# Reading a nanobody interface on a YigZ family protein

The surface covered by this nanobody was mostly helical, with small and nonpolar side chains lying among lysines, arginines and glutamates. It belonged to a YigZ family protein from a Bacillota bacterium, possibly a single domain of it.

Target sequence: MSSSFLTLEETAQAEITIKKSRFITSAAPINTQEEAEEFIKQISSKHNNATHNVFAYVINEQIQRYSDDGEPSGTAGKPILEVINRKGLVKTVLVVTRYFGGIMLGAGGLVRAYSEAAVKGVETARIAERKLHSQIFVTMNYHLMGVVKREVEKADSKKIKIDYGEQVKMNFYLQPQEAQDLINKLVDVTAAKINVKEGKQSYI

Starting nanobody: EVQLVESGGGLVQAGGSLRLSCVASGITIIDDIMAWYRQPPGNERDWVATILGDDTYYADSVKGRFTVSRDNAKNTLYLQMNSLEPEDTATYYCWDILNRIWGQGTLVTVSS

Predicted structure:
């Protein structure tokens, strides 16, 4: 399981014009092939009068697709896919919608246009790094809360939440290698008078 | 800082050859999508050639005469220009499509 991956920060749209043709890129982060296909369907429906709705997506190393959507083979979808791969992106879909402007670009012109449109879309959506984190649950008596909270805050913990009941329940997220070190420290400083439970791992 | 610096331009007789170089600094261009453009005097900048992975693409006006390539060891993009014609006279620019960075250009003049 990879410790991190690159994807898009947000869904975005960008446009460029080349030889009077408009190239509108719709870019989005997605988690599954099904989500990518739904995004493509939505954009294509929105632009149903466009000359082409070309797409490419990468879920992971094994699941990648592109379509030229009626452009000459290899001139549209493949350039977009190459942009995604060269920027090291996964879980990413791009749809480039072309409204033909009356001037033919030729095969090389199309490769250039779709590459540039894809880059503009990625820049607009921004690249984000997602890192694997483990969720950690700590249950403790109230007199231990101060020392536990101090150690959790000293670590690079994320999304710290504290619930006050009969016992204090704290949960937070930490990268796996840091989580083990923190758990060991918490056990040491509390003389093992805490209950620690690891939850799911997720990318944050 | 990323920079692209073109060189190899100059005066050449019609029918001659030149090799342009585009040296990248601050970034590795190996595997980048790269292109050559040219701007004839008094005209717009026109696309010349693109390299995408192992694939190369050329404008119709230069097909068969120009060859784009790169040298991984030198972080350099090349444009080999053969059978030059007066209409090839232009300032030639390299363009990194992925990073959207232009070089400063190198002038090629082809005399009849």
């Amino acid at each position: 399981m990879s410790s991190s991956f690159l994807t898009l920060e947000e869904t975005a749209q960008a446009e460029i014009t080349i030889k009077k043709s408009r190239f509108i890129t719709s870019a989005a982060p997605i988690n599954t092939q099904e989500e990518a296909e739904e995004f493509i369907k939505q954009i294509s429906s929105k632009h149903n009068n466009a000359t082409h709705n070309v797409f490419a997506y990468v879920i992971n190393e094994q699941i990648q697709r592109y379509s030229d959507d009626g452009e000459p083979s290899g001139t549209a979808g493949k350039p977009i896919l190459e942009v995604i791969n060269r920027k090291g992106l996964v879980k990413t879909v791009l749809v480039v919608t072309r409204y033909f402007g009356g001037i033919m670009l030729g095969a090389g012109g199309l490769v250039r246009a779709y590459s540039e449109a894809a880059v503009k879309g990625v820049e607009t959506a921004r690249i984000a790094e997602r890192k694997l984190h483990s969720q950690i649950f700590v249950t403790m008596n109230y007199h231990l809360m101060g020392v536990v909270k101090r150690e959790v805050e000293k670590a690079d913990s994320k999304k710290i939440k504290i619930d006050y009941g009969e016992q204090v329940k704290m949960n937070f997220y930490l990268q796996p290698q840091e989580a083990q070190d923190l758990i060991n420290k918490l056990v040491d400083v509390t003389a093992a008078k805490i209950n620690v439970k690891e939850g799911k791992q997720s990318y944050i | 800082e990323v920079q692209l610096v073109e060189s190899g331009g100059g005066l050449v007789q019609a029918g001659g050859s030149l090799r342009l170089s585009c040296v990248a600094s601050g970034i590795t261009i190996i595997d980048d999508i790269m292109a050559w453009y040219r701007q004839p005097p008094g005209n717009e900048r026109d696309w010349v050639a693109t390299i995408l992975g192992d694939d190369t693409y050329y404008a119709d006006s230069v097909k068969g005469r120009f060859t784009v390539s790169r040298d991984n060891a030198k972080n350099t993009l090349y444009l080999q220009m053969n059978s030059l014609e007066p209409e090839d006279t232009a300032t030639y620019y390299c363009w990194d499509i992925l990073n959207r960075i232009w070089g400063q250009g190198t002038l090629v003049t082809v005399s009849s």

Numbering runs sequentially along each chain rather than following an antibody scheme. All structures and binding changes came from computer modelling, not measurement. Each round altered one binder residue in the baseline, the best design up to that point.

## Round 1: D55->Y

Predicted affinity for D55->Y was compromised. The binder's CDR2 aspartate had formed a salt bridge with target K78. Tyrosine removed the charge and added bulk, but the variant could not be placed reliably, leaving the cause uncertain.

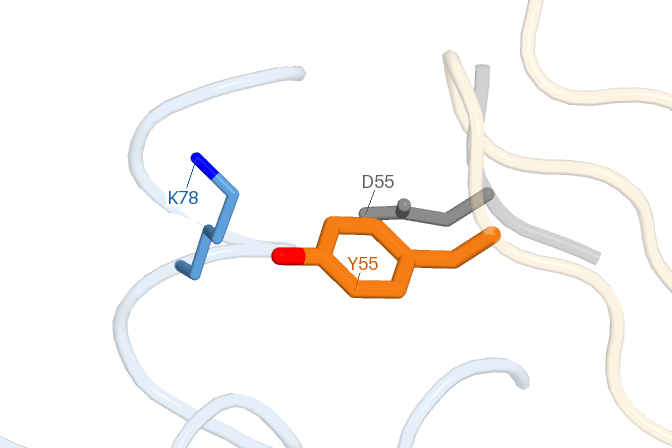
D55->Y beside target K78, with the old side chain gray, the new one orange and the target blue. In every panel, a dashed line is a polar contact in that particular model; only those that persist from model to model count as bonds in the text.

## Round 2: I29->V

For I29->V, the computed call was worse. This CDR1 isoleucine had made no consistent contact with the target, and the valine variant gave no trustworthy binding geometry. The contacts did not explain the loss.

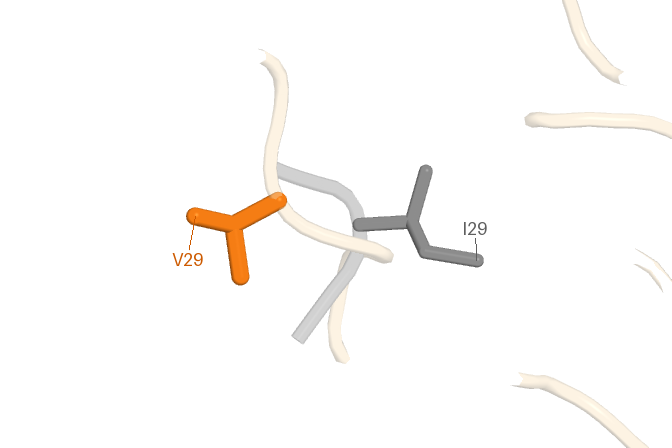
D55's close-up colours apply to I29->V, with no target residue near enough to draw.

## Round 3: D31->G

With D31->G, modelled binding held roughly steady, and the baseline stayed. The CDR1 aspartate had rested against target R86 and made a backbone hydrogen bond to it. Glycine kept that bond, which may be why the side chain was dispensable here.

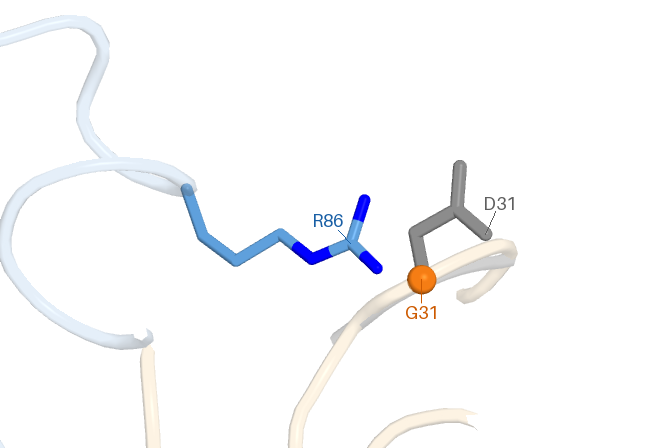
D31->G with target R86.

## Round 4: L98->I

Carrying L98->I, the binder was predicted to bind more strongly, and this became the baseline. Both isomers lay against target V83 and R86, although this CDR3 position lost its backbone hydrogen bond to K87. Elsewhere, binder L52 gained contact with target K78, and binder I97 with target R112. Isoleucine's earlier branch point may have seated the nanobody more snugly.

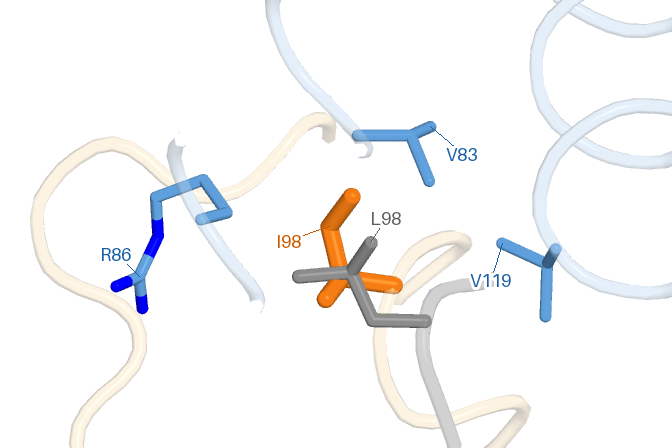
L98->I with target V83, R86 and V119.

## Round 5: Y57->D

The Y57->D variant was expected to associate far less readily than the baseline. The CDR2 tyrosine had covered target A107, G108 and V111, and with aspartate the model found no dependable arrangement. A short, charged side chain was probably a poor cover for this nonpolar patch.

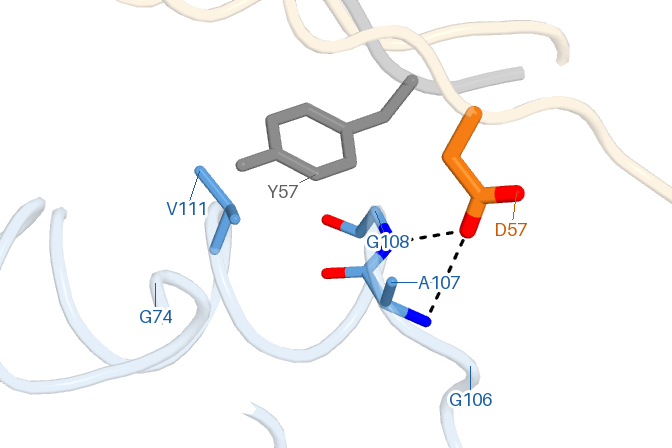
Y57->D with target G74, G106, A107, G108 and V111.

## Round 6: D55->F

The predicted outlook for D55->F was negative. The salt bridge to target K78 disappeared, and phenylalanine found no lasting contact in its place. Together with round 1, this suggested that an aromatic ring had little to offer here.

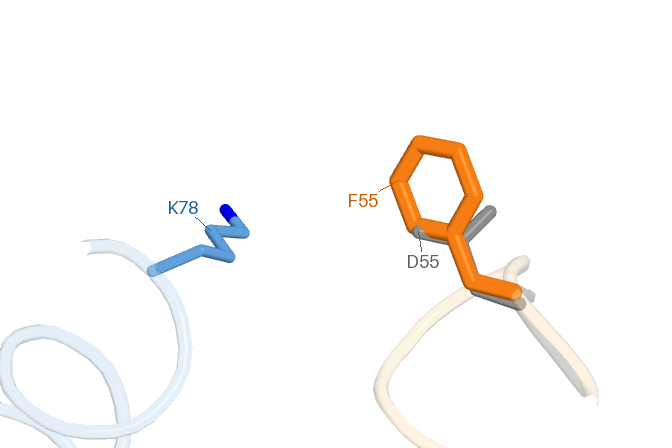
D55->F with target K78.

## Round 7: I97->G

Computed affinity for I97->G was severely compromised. The CDR3 isoleucine had nestled against target R112 and S115, whereas the glycine variant had no credible placement. Lost packing and a more flexible loop were both plausible causes.

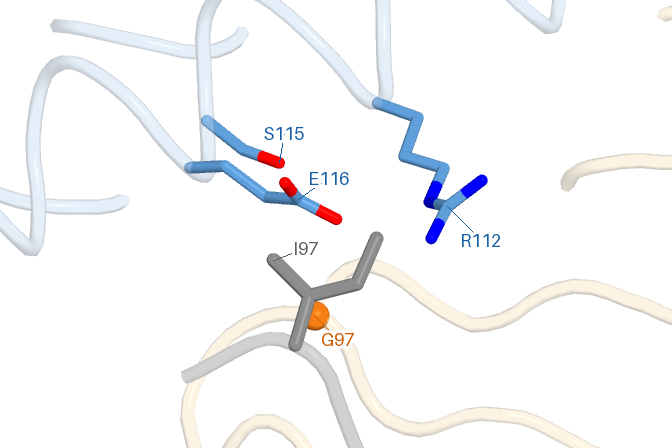
I97->G with target R112, S115 and E116.

## Round 8: W95->Y

For W95->Y, the model's call was better, and the replacement joined L98->I in the baseline. The CDR3 tryptophan had hydrogen-bonded to target E116, while tyrosine only grazed it in this model. The smaller ring may have fitted more easily, but the contacts did not account for the gain.

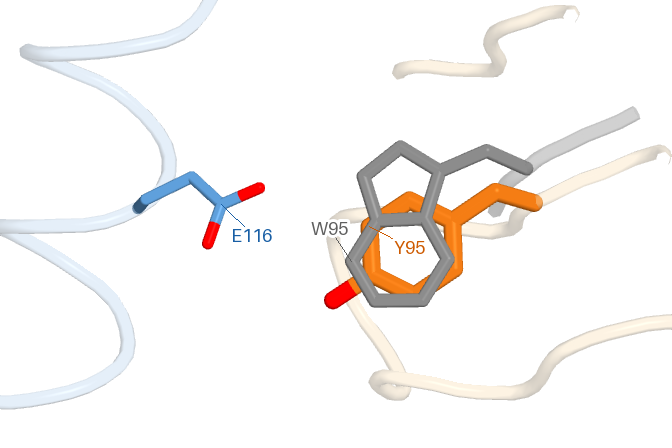
W95->Y with target E116.

## Round 9: D55->R

With D55->R, predicted binding stayed about level, so aspartate was retained. Arginine gave up the salt bridge and merely brushed target S73, G74 and K78. Tolerance of a reversed charge argued that the bridge was not essential. Perhaps this position simply suited water-friendly side chains better than aromatic rings.

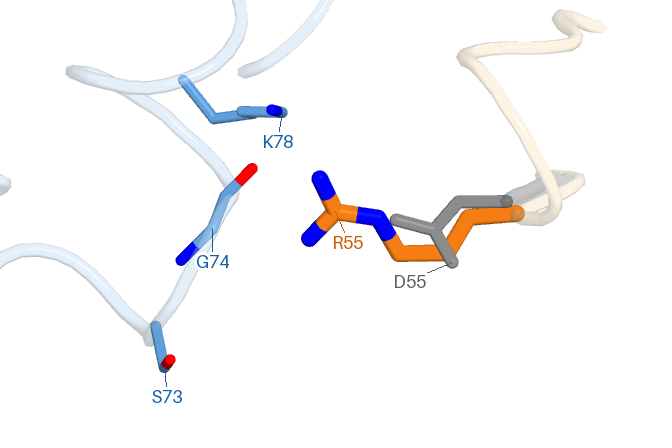
D55->R with target S73, G74 and K78.

## Round 10: Y57->H

Carrying Y57->H, the binder formed a weaker modelled interaction than the baseline did. Histidine still met target A107, G108 and V111, but its smaller, more polar ring presumably covered them less well. The milder loss compared with aspartate fitted a preference for a broad, largely nonpolar face.

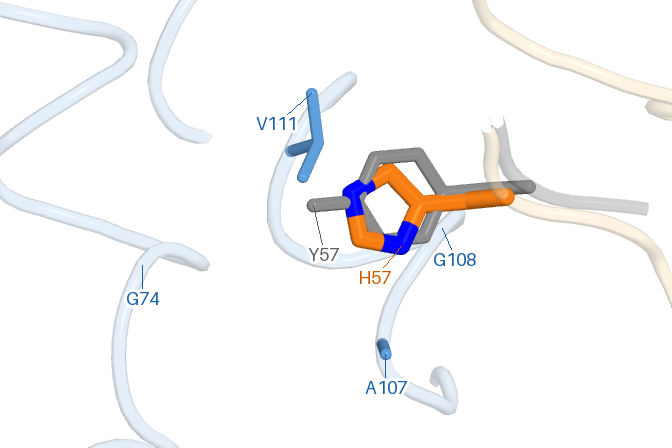
Y57->H with target G74, A107, G108 and V111.

## Round 11: L52->R

The L52->R variant was predicted to associate far less readily. The CDR2 leucine had been tucked among target K78, P79, E82 and V111, and arginine left the binding geometry unresolved. A long, charged side chain probably fitted this space badly, even with E82 as a potential partner.

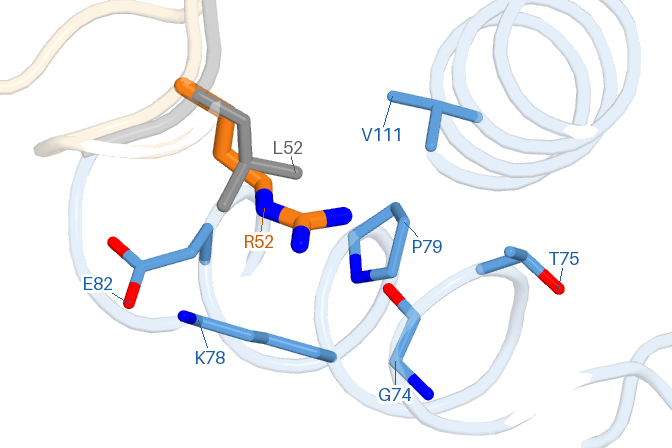
L52->R laid onto the earlier design's pose, with target G74, T75, K78, P79, E82 and V111.

## Round 12: D31->S

The computed outlook for D31->S was strongly negative. Aspartate had leaned on target R86, and the serine variant could not be positioned with confidence. Lost charge alone was an unconvincing explanation, since glycine had been tolerated, albeit on an earlier baseline. The contacts left the difference unexplained.

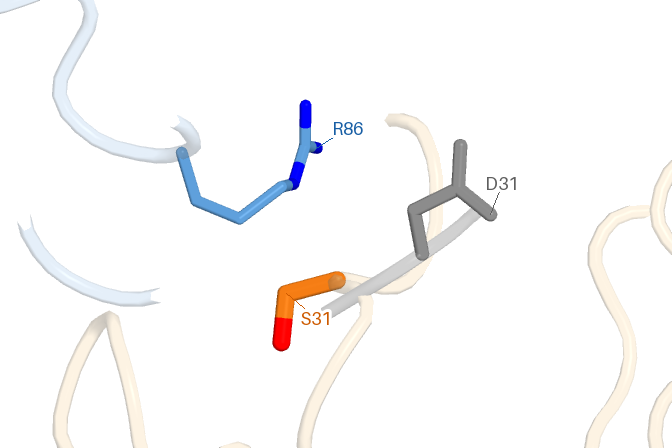
D31->S laid onto the earlier design's pose, with target R86.

## Round 13: I33->K

Modelled affinity for I33->K fell sharply. The CDR1 isoleucine had sat against target P79 and E82, and no reliable complex emerged with lysine. As at binder position 52, putting a charge into a packing site probably cost more than a nearby glutamate could repay.

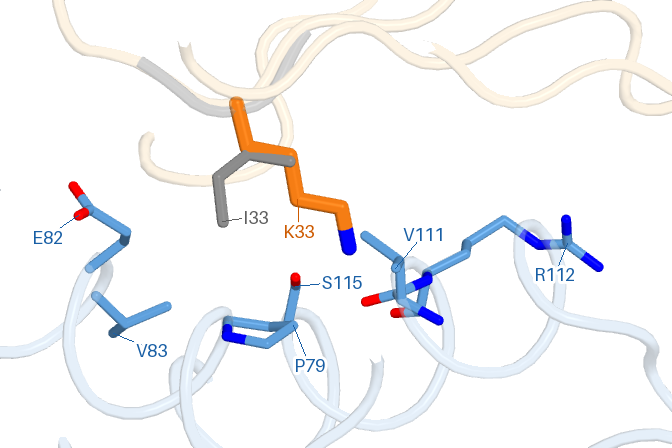
I33->K laid onto the earlier design's pose, with target P79, E82, V83, V111, R112 and S115.

## Round 14: T50->V

For T50->V, the predicted call was far better, and valine entered the baseline. The CDR2 threonine had only skimmed target V111, whereas valine settled against it. Swapping a hydroxyl for a methyl kept the shape and likely gave this nonpolar surface a better partner. In the framework, binder D46 also gained a salt bridge to target K19, and binder W47 gained contact with target G109.

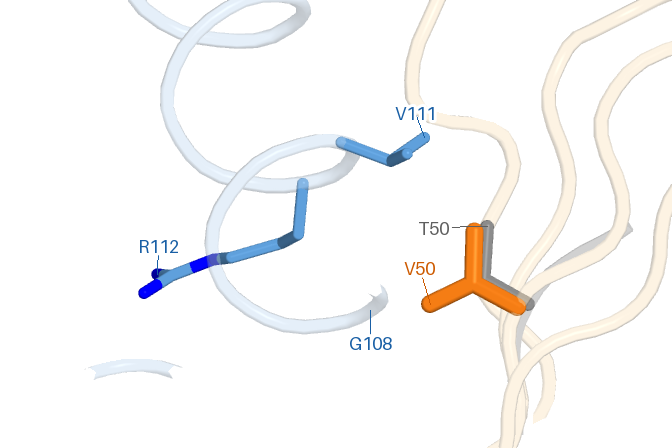
T50->V with target G108, V111 and R112.

## Round 15: I98->L

With I98->L, computed binding deteriorated, so isoleucine stayed. Both residues touched target V83 and R86 and made a backbone hydrogen bond to K87, a bond the baseline had regained. Leucine added packing against K87, but binder I33 lost contact with target P79. As in round 4, isoleucine seemed to support a better fit elsewhere.

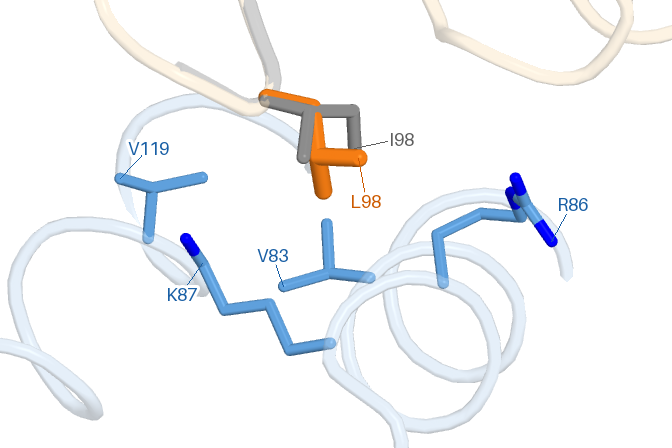
I98->L with target V83, R86, K87 and V119.

## The resulting design

The best design was that of round 14, carrying T50->V + W95->Y + L98->I. It was predicted to bind far better than the starting nanobody, with a confidently modelled interface in which binder Y95 did hydrogen-bond to target E116.

Final nanobody: EVQLVESGGGLVQAGGSLRLSCVASGITIIDDIMAWYRQPPGNERDWVAVILGDDTYYADSVKGRFTVSRDNAKNTLYLQMNSLEPEDTATYYCYDIINRIWGQGTLVTVSS

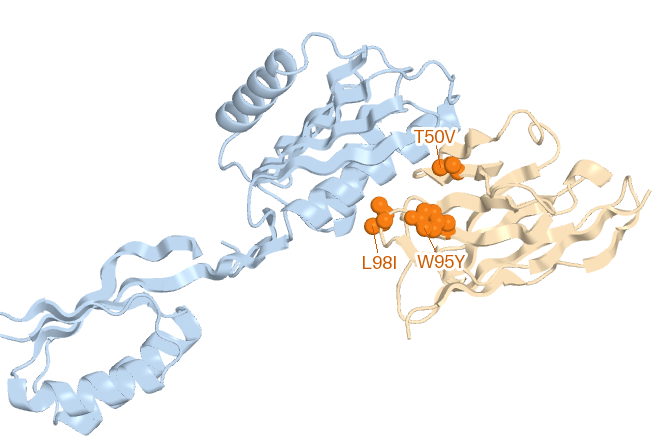
The whole final complex, with the target pale blue, the binder pale orange and side chains that differ from the start as orange spheres.

## What this target wants from a binder

The predictions favored closely fitting, nonpolar side chains against the target's helices. Binder V50, L52 and the broad ring of Y57 converged on target V111, with Y57 also covering A107 and G108. Binder I33 and L52 shared target P79 and E82. In CDR3, isoleucine was preferred to glycine at 97, against target R112, S115 and E116, and to leucine at 98, against V83 and R86. Tyrosine was preferred to tryptophan at 95.

Polar contacts accompanied this packing. Binder D32, D46, D55 and R100 formed salt bridges with target R86, K19, K78 and E123, respectively, and binder Y37 hydrogen-bonded to target R112. Of these binder positions, only 55 was varied, and it accepted either charge.

The predictions argued against lysine at binder position 33, arginine at 52, aspartate or histidine at 57, and aromatic rings at 55. They also disfavored valine at 29 and serine at 31, for reasons the contacts did not reveal.